Client: A phenylalanine sits amid the helices that form this site on the Listeria ArsD family arsenic metallochaperone. What can a nanobody do with that surface?

Target: MIKIDYFYSPEKESEINLEIWQSFIDSGEEGLRIYQEYKNDIYNIQLHQVTSVDQNGFPGLVEDLLICNEMSALPILVVNHKVYQHGSFSLIEAIEDILDIGLSIQVEE

Starting nanobody: DVQLQESGGGLVQAGGSLRLSCAASGSISRFPLMGWWRQAPGKEREFVARITRLGITELADSVKGRFTISIDSAENTLALQMNRLKPEDTAVYYCFAFFIREYWGQGTQVTVSS

Predicted starting complex, target first:
């Protein structure tokens, strides 16, 4: 199982990135079946909005980043309870790497 | 299972126009991303255009101003309007859609003669 927790600022996050994430979540059991057939694995994806560094309930690793970098630590991508990347990175490339899929959406951006 | 079917390809003289369509099984609105790629003989597949479910579009520099990508939700189709066609646009054009994974159509041949 690939467990993904994505912590992001709704003011700064790309609508395309959120749409991609939301499509996995909204697909429900159909998405999990397609992914299992394609990659012989399952995913669990949760999105966490962060509107201030003072919010409660962050995992310790995420809380540590927010203490050190405040809102500039965002976005924070956690995969299987480890910080995969944070701050400035291509979400599309990260999804392709983590889920081993081709998205073909970044060629000309 | 997602199936994509292109139509509208053919032979056209330089300066002419063609409109490609891509029909998808199920509702087209479920795809956060759709687009067109093309492959000329002996070349790698290259990006032509994409559109998001929110209507944000991107076109390759080589086709900007000549090609327009659109979604017709009522007809459940993705379209590529190709104007002022050049011999360099000759290729097999592939419909692309993303939903959890990538899906490709079989391709439709576009041939532009001088």
């Amino acid at each position: 199982m690939i467990k993904i927790d994505y912590f992001y600022s709704p003011e700064k996050e790309s609508e395309i990135n959120l749409e991609i994430w939301q499509s996995f979540i909204d697909s429900g059991e159909e998405g999990l079946r397609i992914y299992q057939e394609y990659k012989n694995d399952i995913y669990n994806i949760q999105l966490h909005q962060v509107t201030s560094v003072d919010q409660n309930g962050f995992p310790g690793l995420v809380e540590d980043l927010l203490i050190c970098n405040e809102m500039s630590a965002l976005p924070i991508l956690v995969v299987n309870h480890k910080v995969y990347q944070h701050g400035s990175f291509s979400l599309i490339e990260a999804i392709e790497d983590i889920l081993d899929i081709g998205l073909s959406i970044q060629v000309e951006e | 299972d997602v199936q994509l079917q292109e139509s509208g390809g053919g032979l056209v003289q330089a300066g002419g126009s063609l409109r490609l369509s891509c029909a998808a099984s199920g509702s087209i609105s479920r795809f956060p991303l759709m687009g067109w790629w093309r492959q000329a003989p002996g070349k790698e597949r290259e990006f032509v255009a994409r559109i998001t479910r929110l209507g944000i579009t991107e076109l390759a520099d080589s086709v900007k101003g000549r090609f327009t990508i659109s979604i017709d939700s009522a007809e459940n189709t993705l379209a590529l309007q190709m104007n002022r066609l050049k011999p360099e646009d000759t290729a097999v054009y592939y419909c692309f859609a993303f939903f959890i994974r990538e899906y490709w159509g079989q391709g439709t041949q576009v041939t532009v003669s001088s």

Consultant: Every structure and outcome here is computed, not measured, and shifts in binding reflect how a model rates each variant's interface. Numbering is sequential along each chain, not by antibody convention.

Client: Take binder glutamate 102 to tyrosine. This CDR3 residue hydrogen-bonds to target Tyr38 and the backbone of target Gly102.

Consultant: That is predicted to be beneficial and becomes the incumbent. The pose shifts, and the tyrosine hydrogen-bonds to target Glu96 and lies against Leu103. An uncharged ring probably suits this mixed acidic and greasy patch.

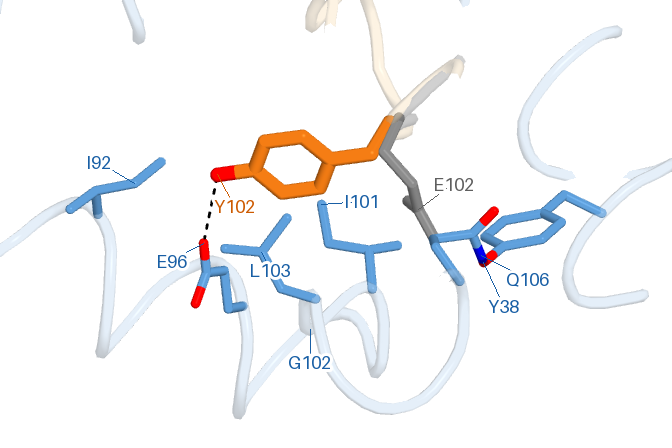
Glutamate 102 to tyrosine near target Glu96 and Leu103, with the old side chain gray, the new one orange and target residues blue. Only one of the repeated predictions is pictured each time, with dashes for its possible hydrogen bonds; some don't hold up in repeat predictions, and the text doesn't count them.

Client: What about isoleucine 100 to tyrosine? It nestles among target Phe24, Gly31, Ile34 and Tyr35.

Consultant: A large predicted loss, with no reliable docking. The pocket may be too small for the ring.

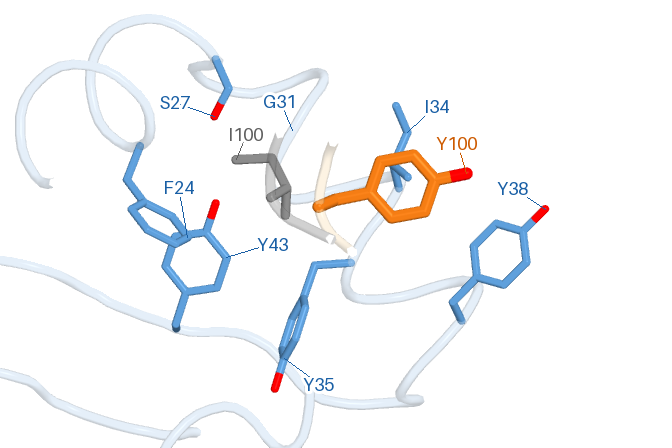
Isoleucine 100 to tyrosine, with target Phe24, Gly31, Ile34 and Tyr35.

Client: Proline 32 to valine, together with arginine 101 to leucine? The CDR1 proline now touches target Ser23, and the arginine meets Ile34 and Tyr38.

Consultant: The pair is expected to enhance affinity, so both carry forward. Valine adds target Glu19, and leucine adds target Ile101. Better nonpolar packing is plausible, though this design cannot divide the credit.

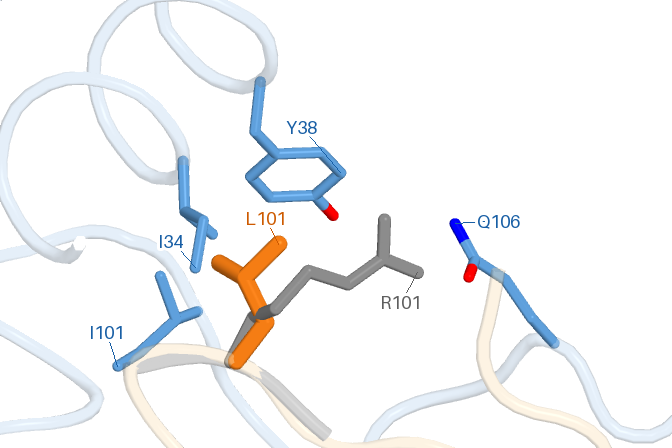
Arginine 101 to leucine, with target Ile34, Tyr38 and Ile101.

Client: Tyrosine 102 to aspartate, at the contact with target Glu96 and Leu103?

Consultant: Expect a much weaker binder. Aspartate loses the hydrogen bond and Leu103, and its negative charge probably repels nearby Glu96.

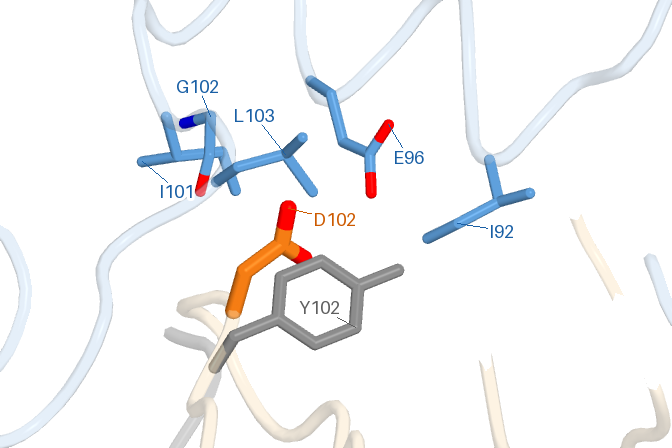
Tyrosine 102 to aspartate, with target Glu96 and Leu103.

Client: Valine 32 to proline alone? The valine rests on target Glu19 and Ser23.

Consultant: This is predicted to be deleterious. Proline keeps only Ser23, and binder Leu33 leaves target Ile92. That suggests valine contributed to the earlier paired gain.

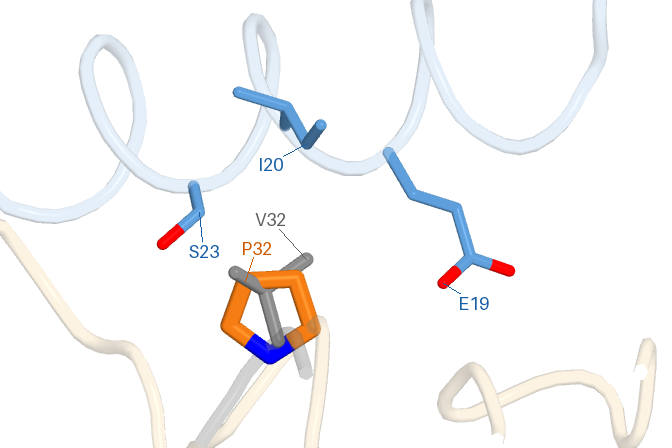
Valine 32 to proline, with target Glu19, Ile20 and Ser23.

Client: Phenylalanine 98 to proline? This CDR3 ring contacts target Phe24, Ile92 and Ile101.

Consultant: The change is expected to reduce affinity sharply, and the model finds no convincing pose. Proline likely leaves that hydrophobic patch uncovered and may distort the loop.

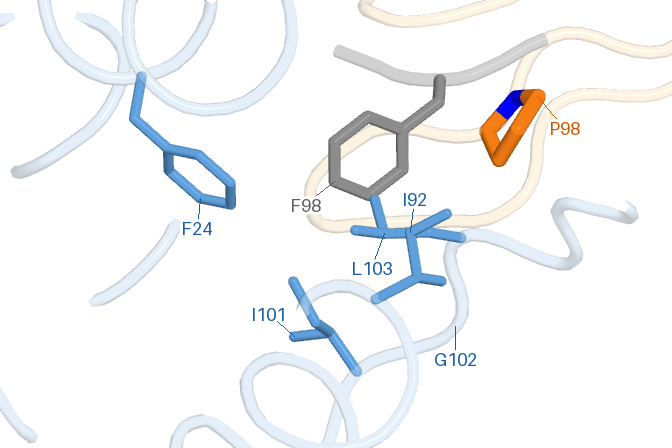
Phenylalanine 98 to proline, with target Phe24, Ile92 and Ile101.

Client: Valine 32 to proline plus tyrosine 102 to glutamate? Valine meets target Glu19 and Ser23, tyrosine Glu96 and Leu103.

Consultant: Together they give a large predicted loss. Proline retains only Ser23, and glutamate touches only target Gly102. Since proline alone costs less, the acid probably adds to the damage.

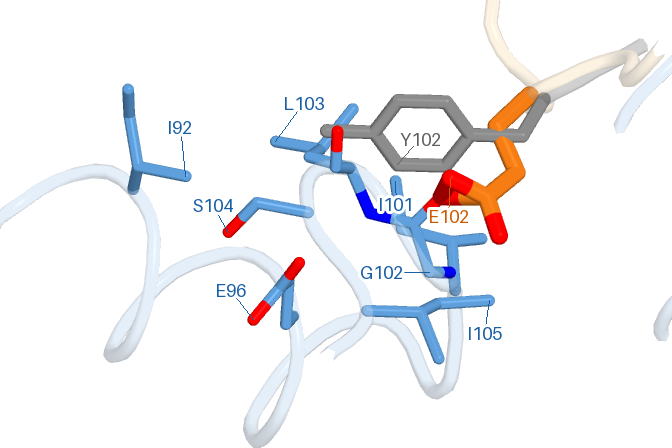
Tyrosine 102 to glutamate, with target Glu96, Gly102 and Leu103.

Client: Valine 32 to methionine with leucine 33 to proline? Beside valine's contacts with target Glu19 and Ser23, the leucine reaches Ile20 and Ile92.

Consultant: This design is expected to be a far weaker binder. Methionine only grazes Ser23, proline holds no lasting contact, and binder Phe98 loses target Ile92. CDR1 packing seems to unravel, but either change could be responsible.

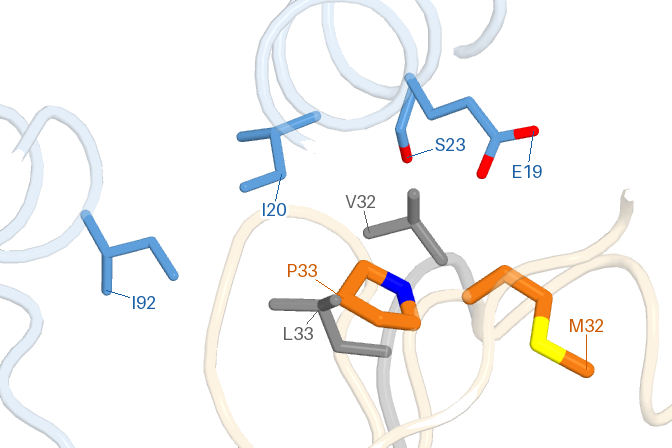
Valine 32 to methionine and leucine 33 to proline, with target Glu19, Ile20, Ser23 and Ile92.

Client: Phenylalanine 99 to asparagine? It lies across target Ser27, Glu30 and Ile34.

Consultant: Strongly deleterious, by prediction, and the binder's placement becomes uncertain. A small polar amide presumably cannot cover the helical surface as the ring does.

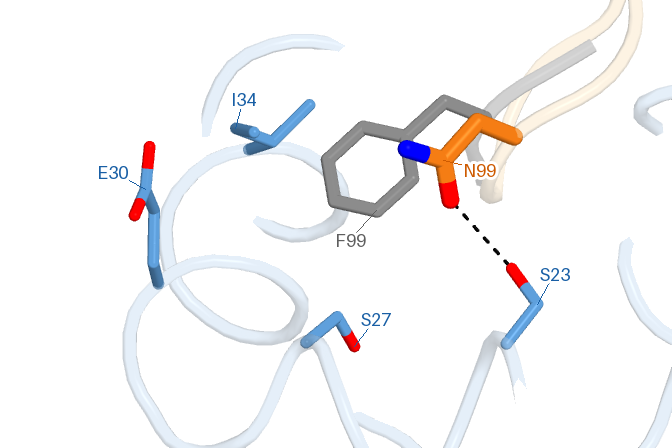
Phenylalanine 99 to asparagine, with target Ser27, Glu30 and Ile34.

Client: In CDR2, isoleucine 56 to methionine? It leans on target Glu15 and Ile16.

Consultant: That is predicted to be neutral, so the incumbent stays. Methionine keeps Ile16 while binder Leu54 picks up Glu15, perhaps compensating.

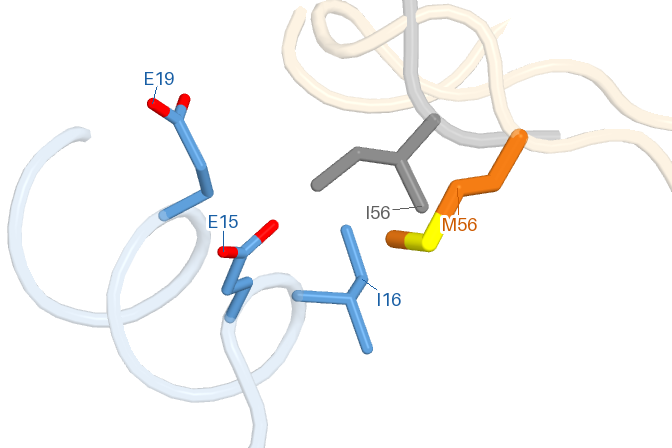
Isoleucine 56 to methionine, with target Glu15 and Ile16.

Client: And isoleucine 56 to arginine, against the same two target residues?

Consultant: Predicted affinity is about level, and isoleucine remains. Arginine keeps both contacts and forms a salt bridge with Glu15, but binder Trp37 and Tyr102 lose target Leu103. Those effects may cancel, or this position may simply be tolerant.

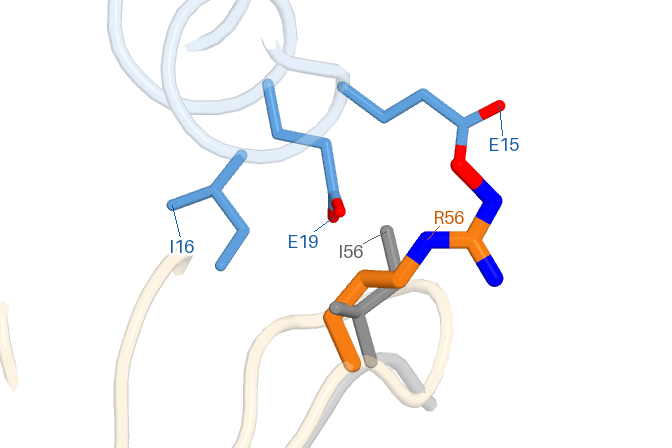
Isoleucine 56 to arginine, with target Glu15 and Ile16.

Client: Phenylalanine 98 to tyrosine, facing target Phe24, Ile92 and Ile101?

Consultant: The predicted loss is large. The ring keeps Phe24 and Ile101, but both it and binder Leu33 lose Ile92. The hydroxyl probably fits poorly in these close, nonpolar surroundings.

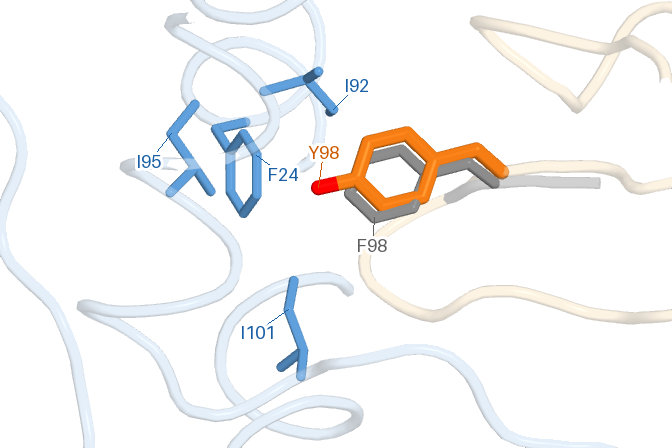
Phenylalanine 98 to tyrosine, with target Phe24, Ile92, Ile95 and Ile101.

Client: Arginine 50 to glutamine? This CDR2 residue just brushes target Ile92.

Consultant: A neutral prediction, leaving the incumbent in place. Glutamine makes no persistent contact, and the arginine apparently offers little to lose.

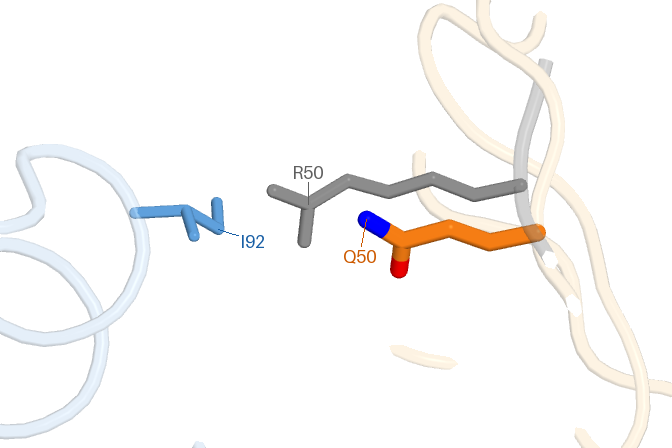
Arginine 50 to glutamine, with target Ile92.

Client: Valine 32 to tyrosine with arginine 50 to tryptophan? Valine sits on target Glu19 and Ser23, while arginine skims Ile92.

Consultant: They are expected to reduce affinity greatly. Tyrosine touches target Ser23 and Phe24 and hydrogen-bonds to Ser27, and tryptophan reaches Ile16. However, binder Leu33 loses Ile92 and binder Thr52 loses Ile16. The added bulk may displace existing packing, though neither change is isolated.

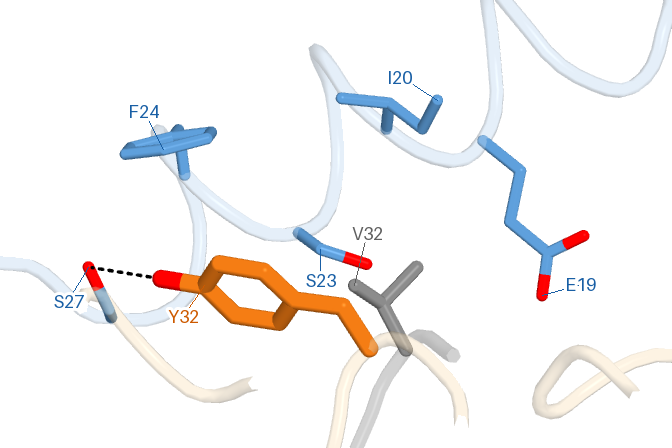
Valine 32 to tyrosine, with target Glu19, Ser23, Phe24 and Ser27.

Client: Threonine 52 to serine? This CDR2 residue touches target Ile16 and hydrogen-bonds to Glu19.

Consultant: Here there is a predicted gain, making a new incumbent. Serine preserves both interactions, and binder Leu54 gains a backbone hydrogen bond to Glu19. Dropping the methyl may let the loop settle closer.

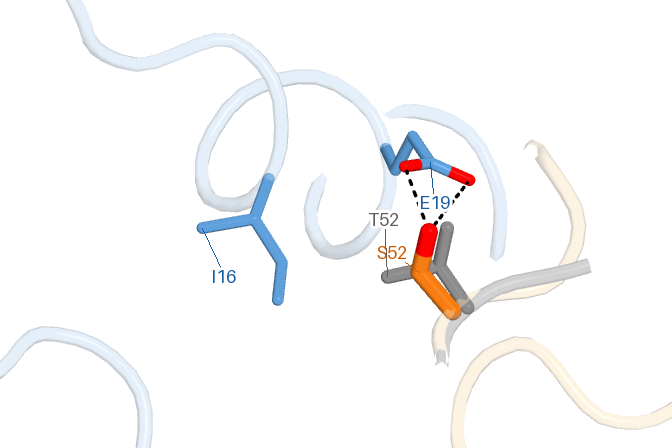
Threonine 52 to serine, with target Ile16 and Glu19.

Client: Leucine 33 to glutamine? In the incumbent it bridges target Ile16 and Ile92.

Consultant: That is predicted to be severely deleterious, with no dependable binding arrangement. A polar amide likely sits badly between two isoleucines.

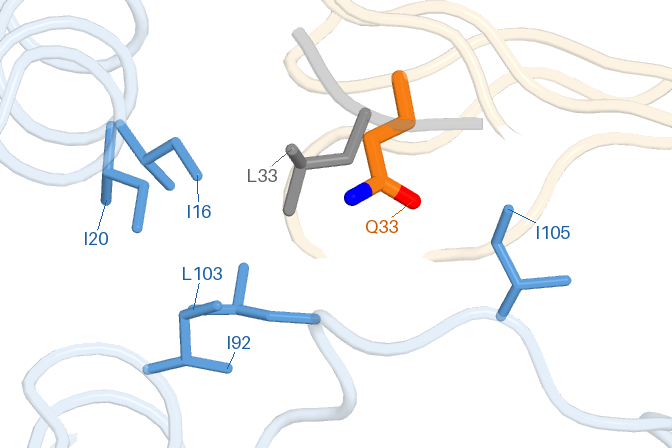
Leucine 33 to glutamine, with target Ile16, Ile20 and Ile92.

Client: Which design comes out best overall?

Consultant: The one combining proline 32 to valine, threonine 52 to serine, arginine 101 to leucine and glutamate 102 to tyrosine. It is expected to be a much stronger binder than the start, and its modelled interface is confident.

Final nanobody: DVQLQESGGGLVQAGGSLRLSCAASGSISRFVLMGWWRQAPGKEREFVARISRLGITELADSVKGRFTISIDSAENTLALQMNRLKPEDTAVYYCFAFFILYYWGQGTQVTVSS

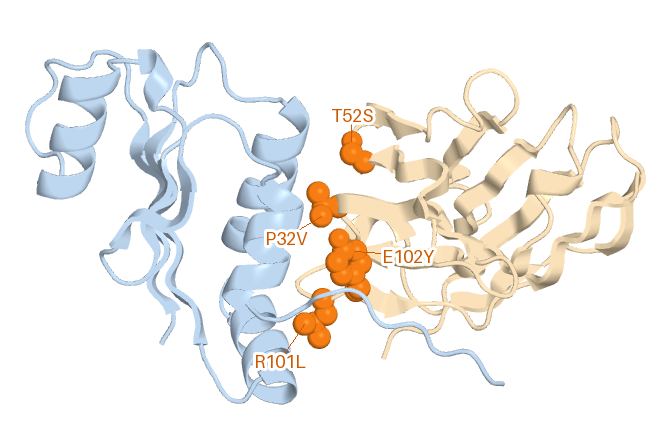
The final complex, with the target pale blue, the binder pale orange and side chains differing from the start as orange spheres.

Client: So what does this target want?

Consultant: The predictions favor a closely fitted hydrophobic core. Binder Phe98 and Ile100 flank target Phe24, binder Phe99 and Leu101 cover target Ile34, and binder Leu33 spans target Ile16 and Ile92. Around that core, they favor compact valine at binder position 32, serine at 52 bonding to target Glu19, and tyrosine at 102 pairing with target Glu96 and Leu103. Binder position 56 accepts methionine or arginine, and 50 accepts glutamine, without predicted benefit. They disfavor acids at 102, polar amides at 33 or 99, tyrosine at 98 or 100, and proline at 32 or 98.